# Minibinder substitutions against a cellulose binding domain-containing protein

The target was a cellulose binding domain-containing protein from Pseudonocardiaceae.

Target sequence: MATARVTSSWQGGFQADVTVTNTGTARLNGWTVTWAKSGDQTINSLWNGRLTQTGTSVSVDDVGWNGTLAPGASGSFGYTASGATSTPELTCRVR

Starting binder sequence: NEDDDEGGPLGRLRRRVRKFFREFFEQMRIKIALFRREMREALRRRGDPHLLRDMRIQTRAFFQNMRKSFADGRAALLDILQ

The two are predicted to dock like this:
């Protein structure tokens, strides 16, 4: 399960955190979070994740240390973006 | 006893811990570099009346996220050490 939250905003930009939580009973061994960005949004910085962009599709993979999740555990990544502050609908795939 | 130094349970634990710290501090270095770049770019807008407020907001957000990253890292390391 993945949840995005805007943690700070300023003129022309914002910072968001995305938390991936293992709500199941088995250990996860990696995750990928995907969403569609708005047409004028630009991701300026991203950390604790591996960013891939294709058109409006944004995909973020774990970086290893934050991808192995015991049941109930969470990992996260963060980013800054320009454009309208938004919390997109996220899709989370796990391994 | 020499066979256990590299291939045994302790050797595997040492490698997992070393991998964890390599990956974790690589990401912390990246995050710091990205923050420094964003502050440099903000300073290029010296005529912006909101510059100091925005820089203070971004700096607070950076340190809040650093705390979260270290908390997440501690939890991940403890899971490895179990």
């Amino acid at each position: 399960m993945a949840t995005a939250r805007v943690t700070s905003s300023w003129q022309g930009g914002f910072q968001a955190d995305v938390t991936v939580t293992n709500t199941g009973t088995a250990r996860l061994n990696g995750w990928t979070v995907t969403w569609a960005k708005s047409g004028d949004q630009t991701i300026n910085s991203l950390w604790n994740g591996r960013l891939t962009q294709t058109g409006t599709s944004v995909s973020v993979d774990d970086v290893g240390w934050n991808g192995t999740l015991a049941p109930g555990a969470s990992g996260s990544f963060g980013y800054t973006a320009s454009g309208a502050t938004s919390t997109p609908e996220l899709t989370c795939r796990v391994r | 006893n020499e066979d256990d130094d590299e291939g045994g349970p302790l050797g595997r634990l040492r490698r997992r811990v070393r991998k964890f710290f390599r990956e974790f501090f690589e990401q912390m270095r990246i995050k710091i570099a990205l923050f420094r770049r964003e502050m440099r770019e903000a300073l290029r807008r010296r005529g912006d009346p909101h510059l100091l407020r925005d820089m203070r907001i971004q700096t607070r957000a950076f340190f809040q996220n650093m705390r979260k990253s270290f908390a997440d890292g501690r939890a991940a390391l403890l899971d490895i050490l179990q």

All structures and changes in binding described here were computed predictions, not measurements.

## Trial 1: F20->L/L34->I/A61->S

Relative to the starting baseline, F20->L/L34->I/A61->S was predicted to be severely damaging. Binder F20 had rested against target W65 and L34 against target S45, while the backbone of A61 hydrogen-bonded to target Q15. The variant could not be placed reliably on the target, so its new contacts were unknown and no single substitution could be blamed.

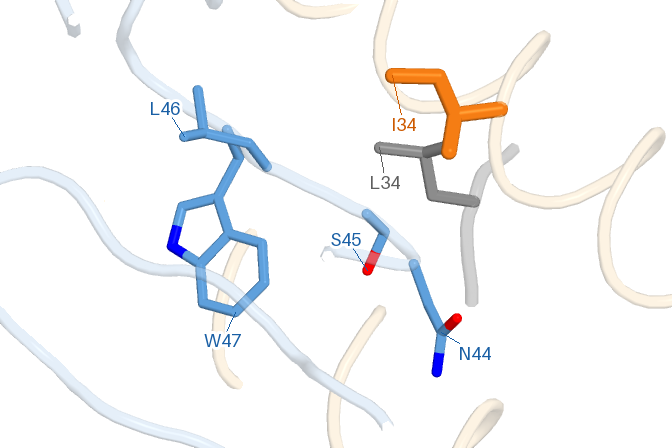
L34->I beside target S45, L46 and W47, with the old side chain gray, the new one orange and target residues blue. Here and below, any dashes link polar atoms that lie close in one sampled model; the text counts only contacts that most of the models share.

## Trial 2: E23->P/D54->S

E23->P/D54->S was also predicted to be highly damaging. Binder E23 had lain against target G64 and W65, hydrogen-bonding to the latter's backbone, and binder D54 had touched target W10. No dependable complex emerged. Proline lacks the amide hydrogen that a helix relies on, so it may have distorted the binder's first helix.

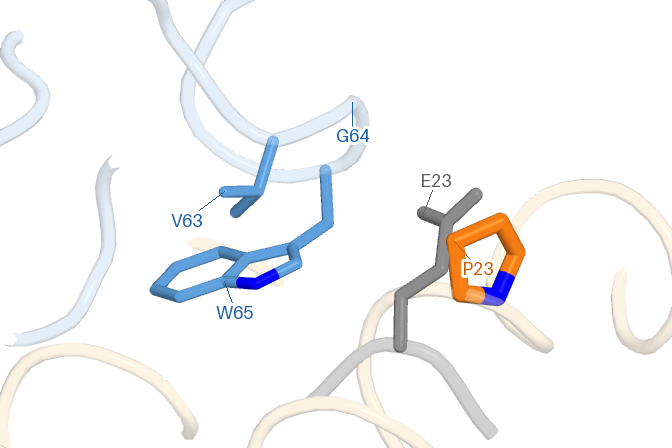
E23->P near target V63, G64 and W65.

## Trial 3: K31->T/R37->I/F62->L

The prediction for K31->T/R37->I/F62->L was strongly damaging. Binder T31 still met target W47, but I37 lost the arginine's hydrogen bonds to target S45 and the N44 backbone, and L62 lost a faint contact with target Q15. Binder N65 exchanged its hydrogen bonds to target D17 and W47 for one to Q15. A new salt bridge from binder K68 to target D17 apparently did not compensate.

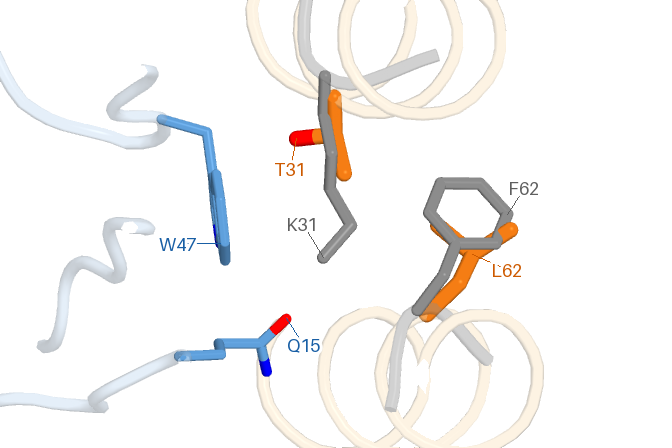
K31->T/F62->L with target Q15 and W47.

## Trial 4: Q58->N/G73->A

Together, Q58->N/G73->A were predicted to be very damaging. In the binder's second helix, Q58 had leaned on target W10 and G73 had grazed target W65. The shorter asparagine might have fallen short of its tryptophan, or the added methyl might have crowded the other, but the modelled complex was too uncertain to tell.

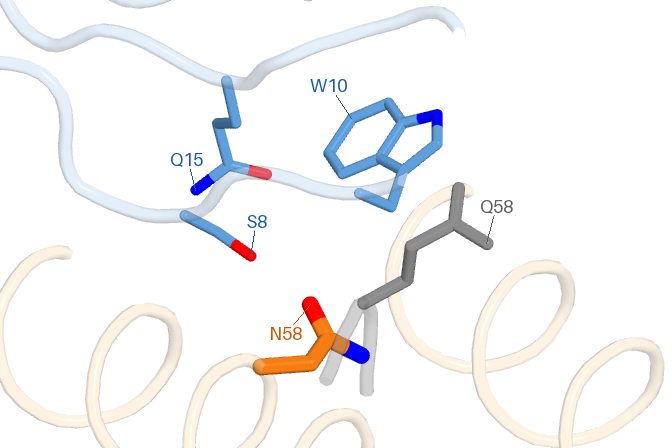
Q58->N near target S8, W10 and Q15.

## Trial 5: K31->S/D72->Y

K31->S/D72->Y was predicted to be severely damaging. Binder S31 kept little of the lysine's contact with target W47. Binder Y72 lay along target S74, G75 and S76, giving up the aspartate's contact with target W65 and hydrogen bond to S76. Although binder K68 gained a salt bridge to target D17, binder N65 lost its bond to that residue, and E38 parted from target T80.

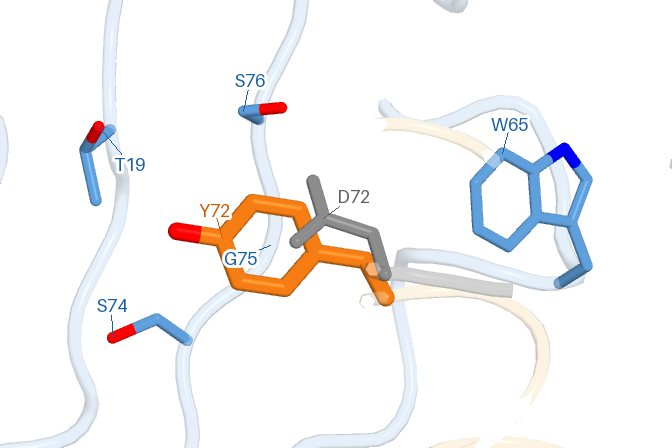
D72->Y among target W65, S74, G75 and S76.

## Trial 6: K31->G/N65->D

A strongly damaging effect was predicted for K31->G/N65->D. With no side chain, binder G31 hardly reached target W47. Binder D65 kept the asparagine's contact and hydrogen bond with that tryptophan, but put a negative charge beside target D17, formerly a hydrogen-bond partner. Repulsion and lost packing plausibly outweighed binder K68's new salt bridge to target D17 and hydrogen bond to target T19.

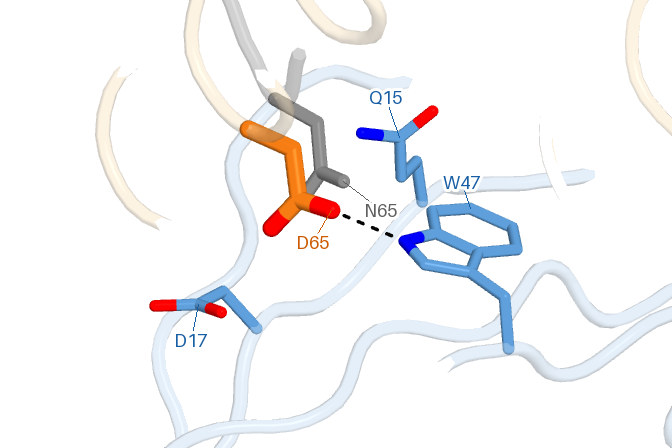
N65->D beside target Q15, D17 and W47.

## Trial 7: L52->R/Q58->R

L52->R/Q58->R was predicted to be advantageous, and both substitutions entered the baseline. Binder position 52 made no lasting target contact before or after, while R58 lay against target W10 as the glutamine had. Arginine's long chain and flat, charged tip can suit an aromatic face, but the contacts alone did not explain the gain or show which substitution supplied it.

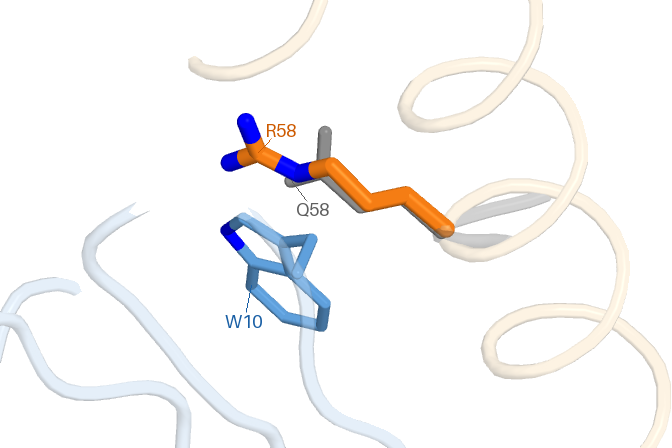
Q58->R next to target W10.

## Trial 8: E23->L/Q27->T/F62->Q

Against the new baseline, E23->L/Q27->T/F62->Q was predicted to be highly damaging. Binder E23 and Q27 had hydrogen-bonded to the target backbone at W65 and N48, respectively, and binder F62 had brushed target Q15. The variant had no reliable placement. Leucine's side chain cannot hydrogen-bond and threonine's is short, so both backbone bonds may have been lost.

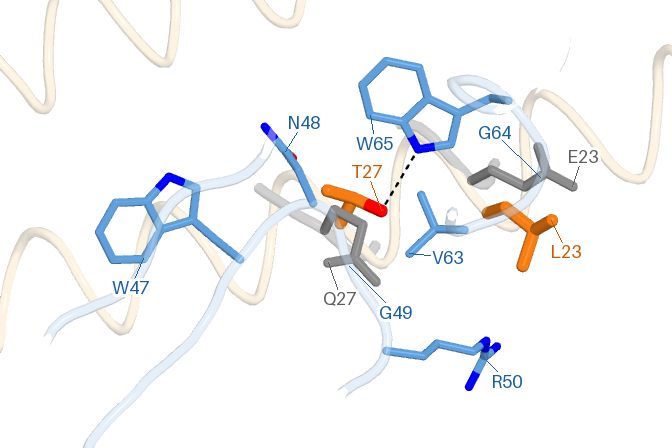
E23->L/Q27->T near target N48, V63, G64 and W65.

## Trial 9: E23->Q/A76->G

E23->Q/A76->G came out as very damaging in the prediction. Binder E23 had bonded to the backbone of target W65, a residue that binder A76 only skimmed, and the new contacts could not be established. Glutamine retains glutamate's length and can still hydrogen-bond, whereas glycine tends to loosen helices, which made A76->G a plausible but unproven cause.

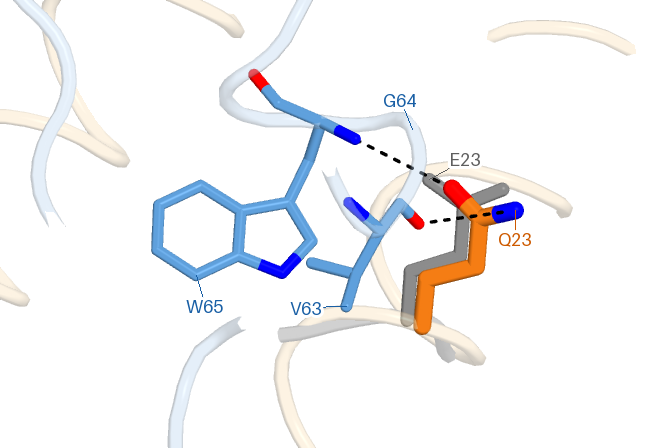
E23->Q beside target V63, G64 and W65.

## Trial 10: Q27->F/K31->N/D79->E

The combination Q27->F/K31->N/D79->E was predicted to be severely damaging. In the baseline, binder Q27 met target N48 and V63, binder K31 met target W47, and binder D79 formed a salt bridge with target R27. Phenylalanine could not have replaced the glutamine's hydrogen bond, but without a trustworthy complex the cause remained open.

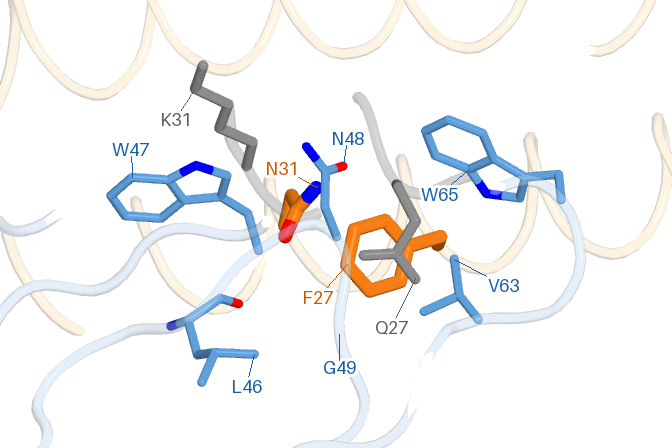
Q27->F/K31->N with target W47, N48, V63 and W65.

## Trial 11: E23->L/Q27->F

E23->L/Q27->F was likewise predicted to be strongly damaging. Both binder positions exchanged a side chain that bonded to the target backbone for a hydrophobic one, and no convincing arrangement was found. The target loops around N48 and W65 seemed to need polar partners, which extra nonpolar surface could not replace.

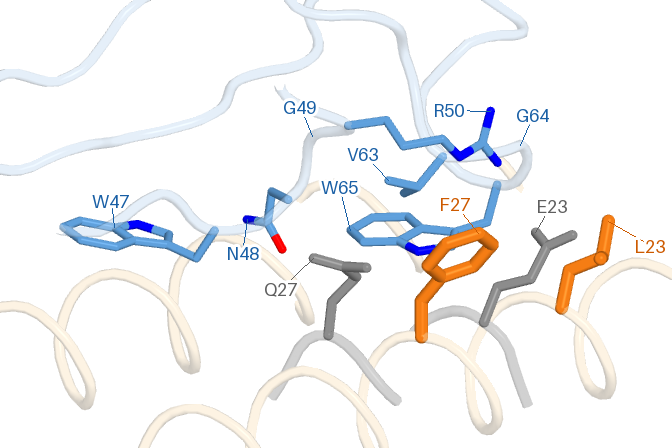
E23->L/Q27->F near target N48, V63, G64 and W65.

## Trial 12: E23->Q/L34->N/R58->M

E23->Q/L34->N/R58->M was predicted to be damaging. Binder Q23 preserved the glutamate's contacts, N34 still touched target S45, and M58 still touched target W10. Elsewhere, binder R37 lost its hydrogen bond to target S45. That loss, or the removal of positive charge beside the tryptophan, may have accounted for the decline.

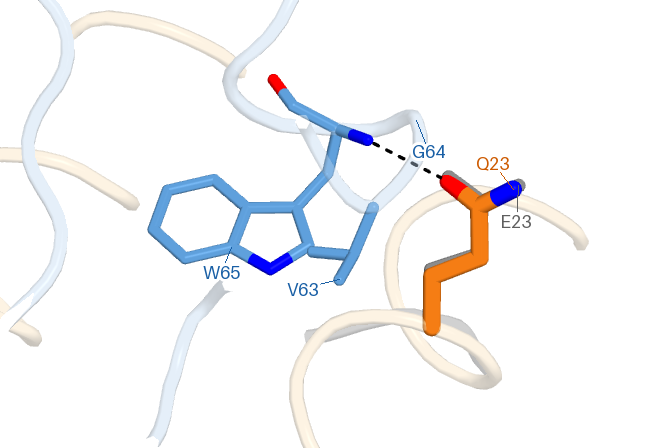
E23->Q with target V63, G64 and W65.

## Trial 13: E23->D/F62->I

For E23->D/F62->I, the predicted effect was highly damaging. Binder E23 had reached the backbone of target W65, while F62 had only a glancing contact with target Q15. The variant's placement was unresolved. Aspartate keeps the charge but is one carbon shorter, suggesting that reach mattered, although the branched isoleucine could also have unsettled the second helix.

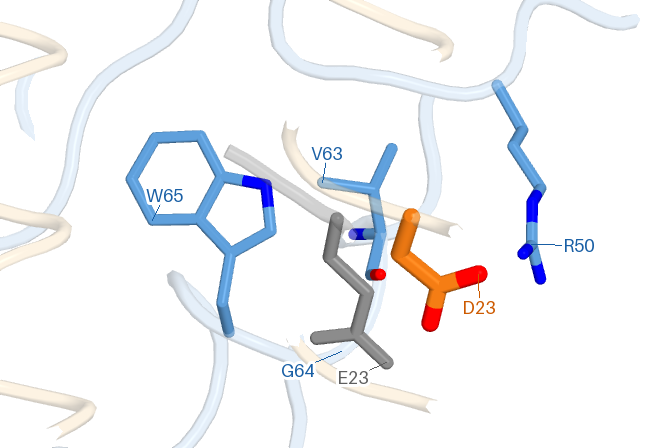
E23->D near target R50, V63, G64 and W65.

## Trial 14: E23->Q/L34->Q/A71->R

E23->Q/L34->Q/A71->R was predicted to be advantageous, and all three were carried forward. Binder Q23 kept the earlier contacts and added a hydrogen bond to the backbone of target V63. Binder Q34 stayed against target S45 and bonded to the target L46 backbone, which leucine's side chain could not do. Binder R71, like the alanine, had no stable target contact. Binder K68 also gained a hydrogen bond to target S76, and A76 settled against target W65.

The new backbone bonds offered a likely explanation, since glutamine's amide both donates and accepts hydrogen bonds. However, E23->Q had also appeared in two damaging combinations, so it did not guarantee a gain.

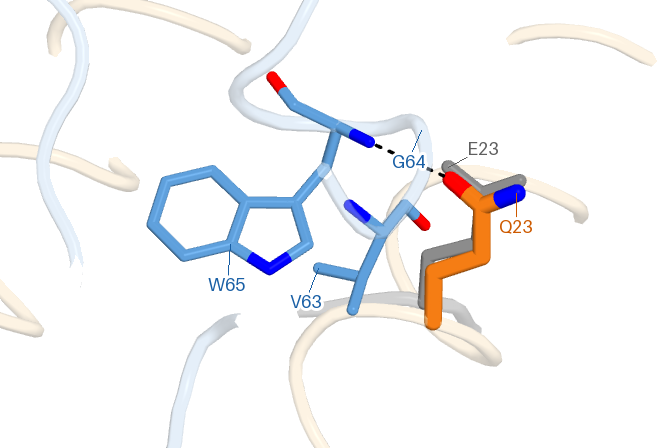
E23->Q alongside target V63, G64 and W65.

## Trial 15: Q34->E/E38->R

On this baseline, Q34->E/E38->R was predicted to be severely damaging. Binder Q34 had bonded to the target L46 backbone, and binder E38 to target S45 and T80. No reliable complex was obtained. Changing two charges about a helical turn apart may have disrupted this polar network along the target's strands.

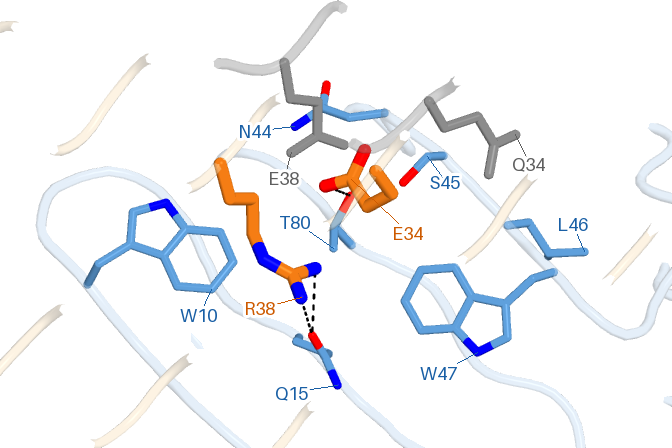
Q34->E/E38->R among target N44, S45, L46 and T80.

## Trial 16: K31->R/N65->A

The pair K31->R/N65->A was predicted to be advantageous and joined the baseline. Binder R31 and A65 both remained against target W47, although alanine gave up the asparagine's hydrogen bonds to target D17 and W47, and binder A76 no longer nestled against target W65. These contacts did not explain the gain. Arginine may have covered the ring better, or alanine may have steadied the helix.

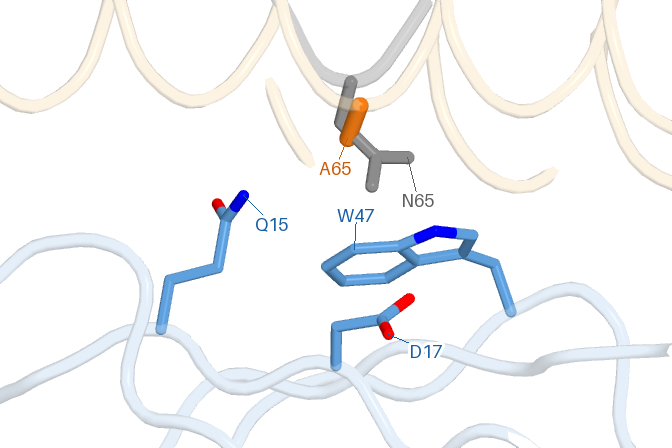
N65->A beside target Q15, D17 and W47.

## Trial 17: R31->N/H50->N

A damaging outcome was predicted for R31->N/H50->N. Binder N31 still touched target W47 and added a hydrogen bond to target N48, while N50 bonded to target Q11, which the histidine had only grazed. Binder E38 and M66 gained packing against target T80 and W47, respectively. However, binder Q27 lost its bond to the target N48 backbone. That bond, or the arginine itself, may have been worth more than the additions.

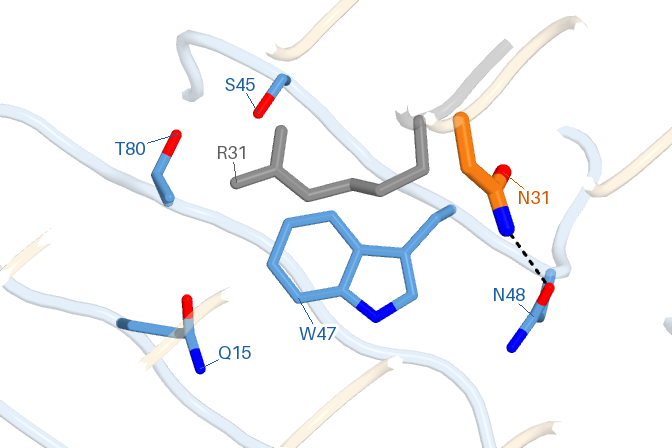
R31->N near target S45, W47 and N48.

## Trial 18: F20->W/Q34->E/R58->Y

F20->W/Q34->E/R58->Y was predicted to be very damaging. Binder W20 and Y58 retained contact with target W65 and W10, respectively, and binder E34 kept the glutamine's contacts while also resting on target L46. The contacts therefore offered no clear reason. Greater aromatic bulk or the shift toward negative charge might have contributed.

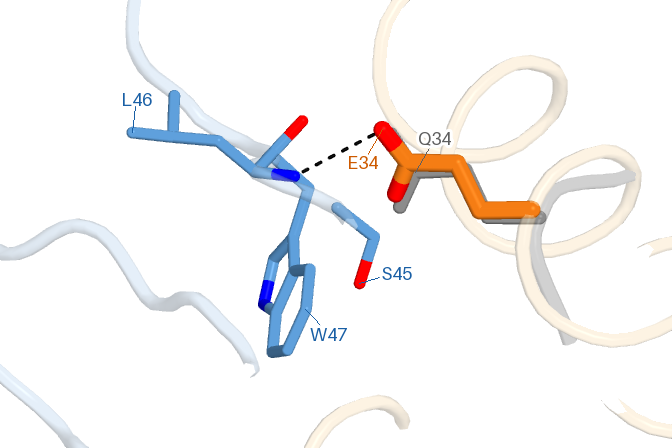
Q34->E beside target S45, L46 and W47.

## Trial 19: Q27->N/R58->V

Q27->N/R58->V was predicted to be strongly damaging. Binder N27 still touched target V63 but lost both the contact and the backbone bond with target N48, probably because it was shorter than glutamine. Binder V58 remained against target W10, without arginine's charge. Hydrogen bonds from binder E38 to target T80 and from binder K68 to target S76 also disappeared.

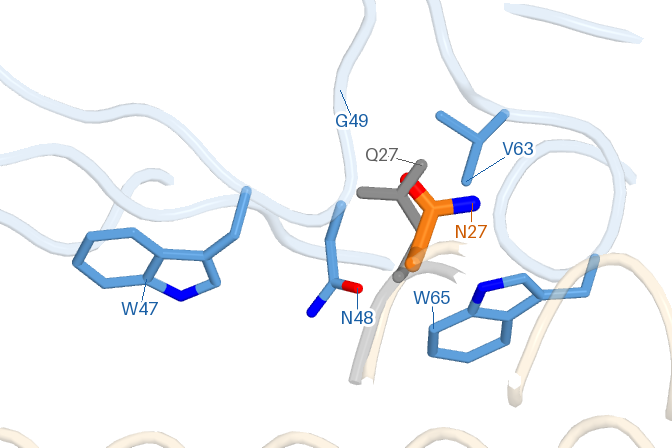
Q27->N with target N48, V63 and W65.

## Final design: E23->Q/K31->R/L34->Q/L52->R/Q58->R/N65->A/A71->R

The best design was the baseline set in trial 16, which included the substitutions from trials 7 and 14. It was predicted to bind far better than the start, with a confidently modelled interface.

Final binder sequence: NEDDDEGGPLGRLRRRVRKFFRQFFEQMRIRIAQFRREMREALRRRGDPHLRRDMRIRTRAFFQAMRKSFRDGRAALLDILQ

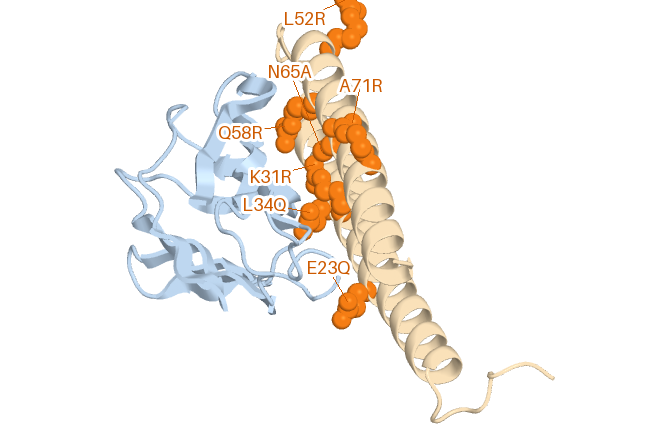
The whole final complex, with the target pale blue, the binder pale orange and side chains that differ from the start as orange spheres.

The predictions favored a binder that covered three target tryptophans. Binder F20, Q23, F24 and D72 met target W65, binder R31 and A65 met target W47, and binder D54 and R58 met target W10. Arginine appeared to suit binder positions 31 and 58, with a small neutral residue at 65. Glutamines at binder positions 23, 27 and 34 had the length and polarity to hydrogen-bond to the target backbone. Around these, binder E38 bonded to target S45 and T80, binder S69 bonded to target N48, and binder K68 and D79 formed salt bridges with target D17 and R27, respectively.

The predictions disfavored shorter or hydrophobic side chains at binder positions 23 and 27, short ones at 31, replacement of binder R58, and negative charge at binder position 34 or beside target D17. Because every trial combined substitutions, these preferences remained inferences from recurring patterns.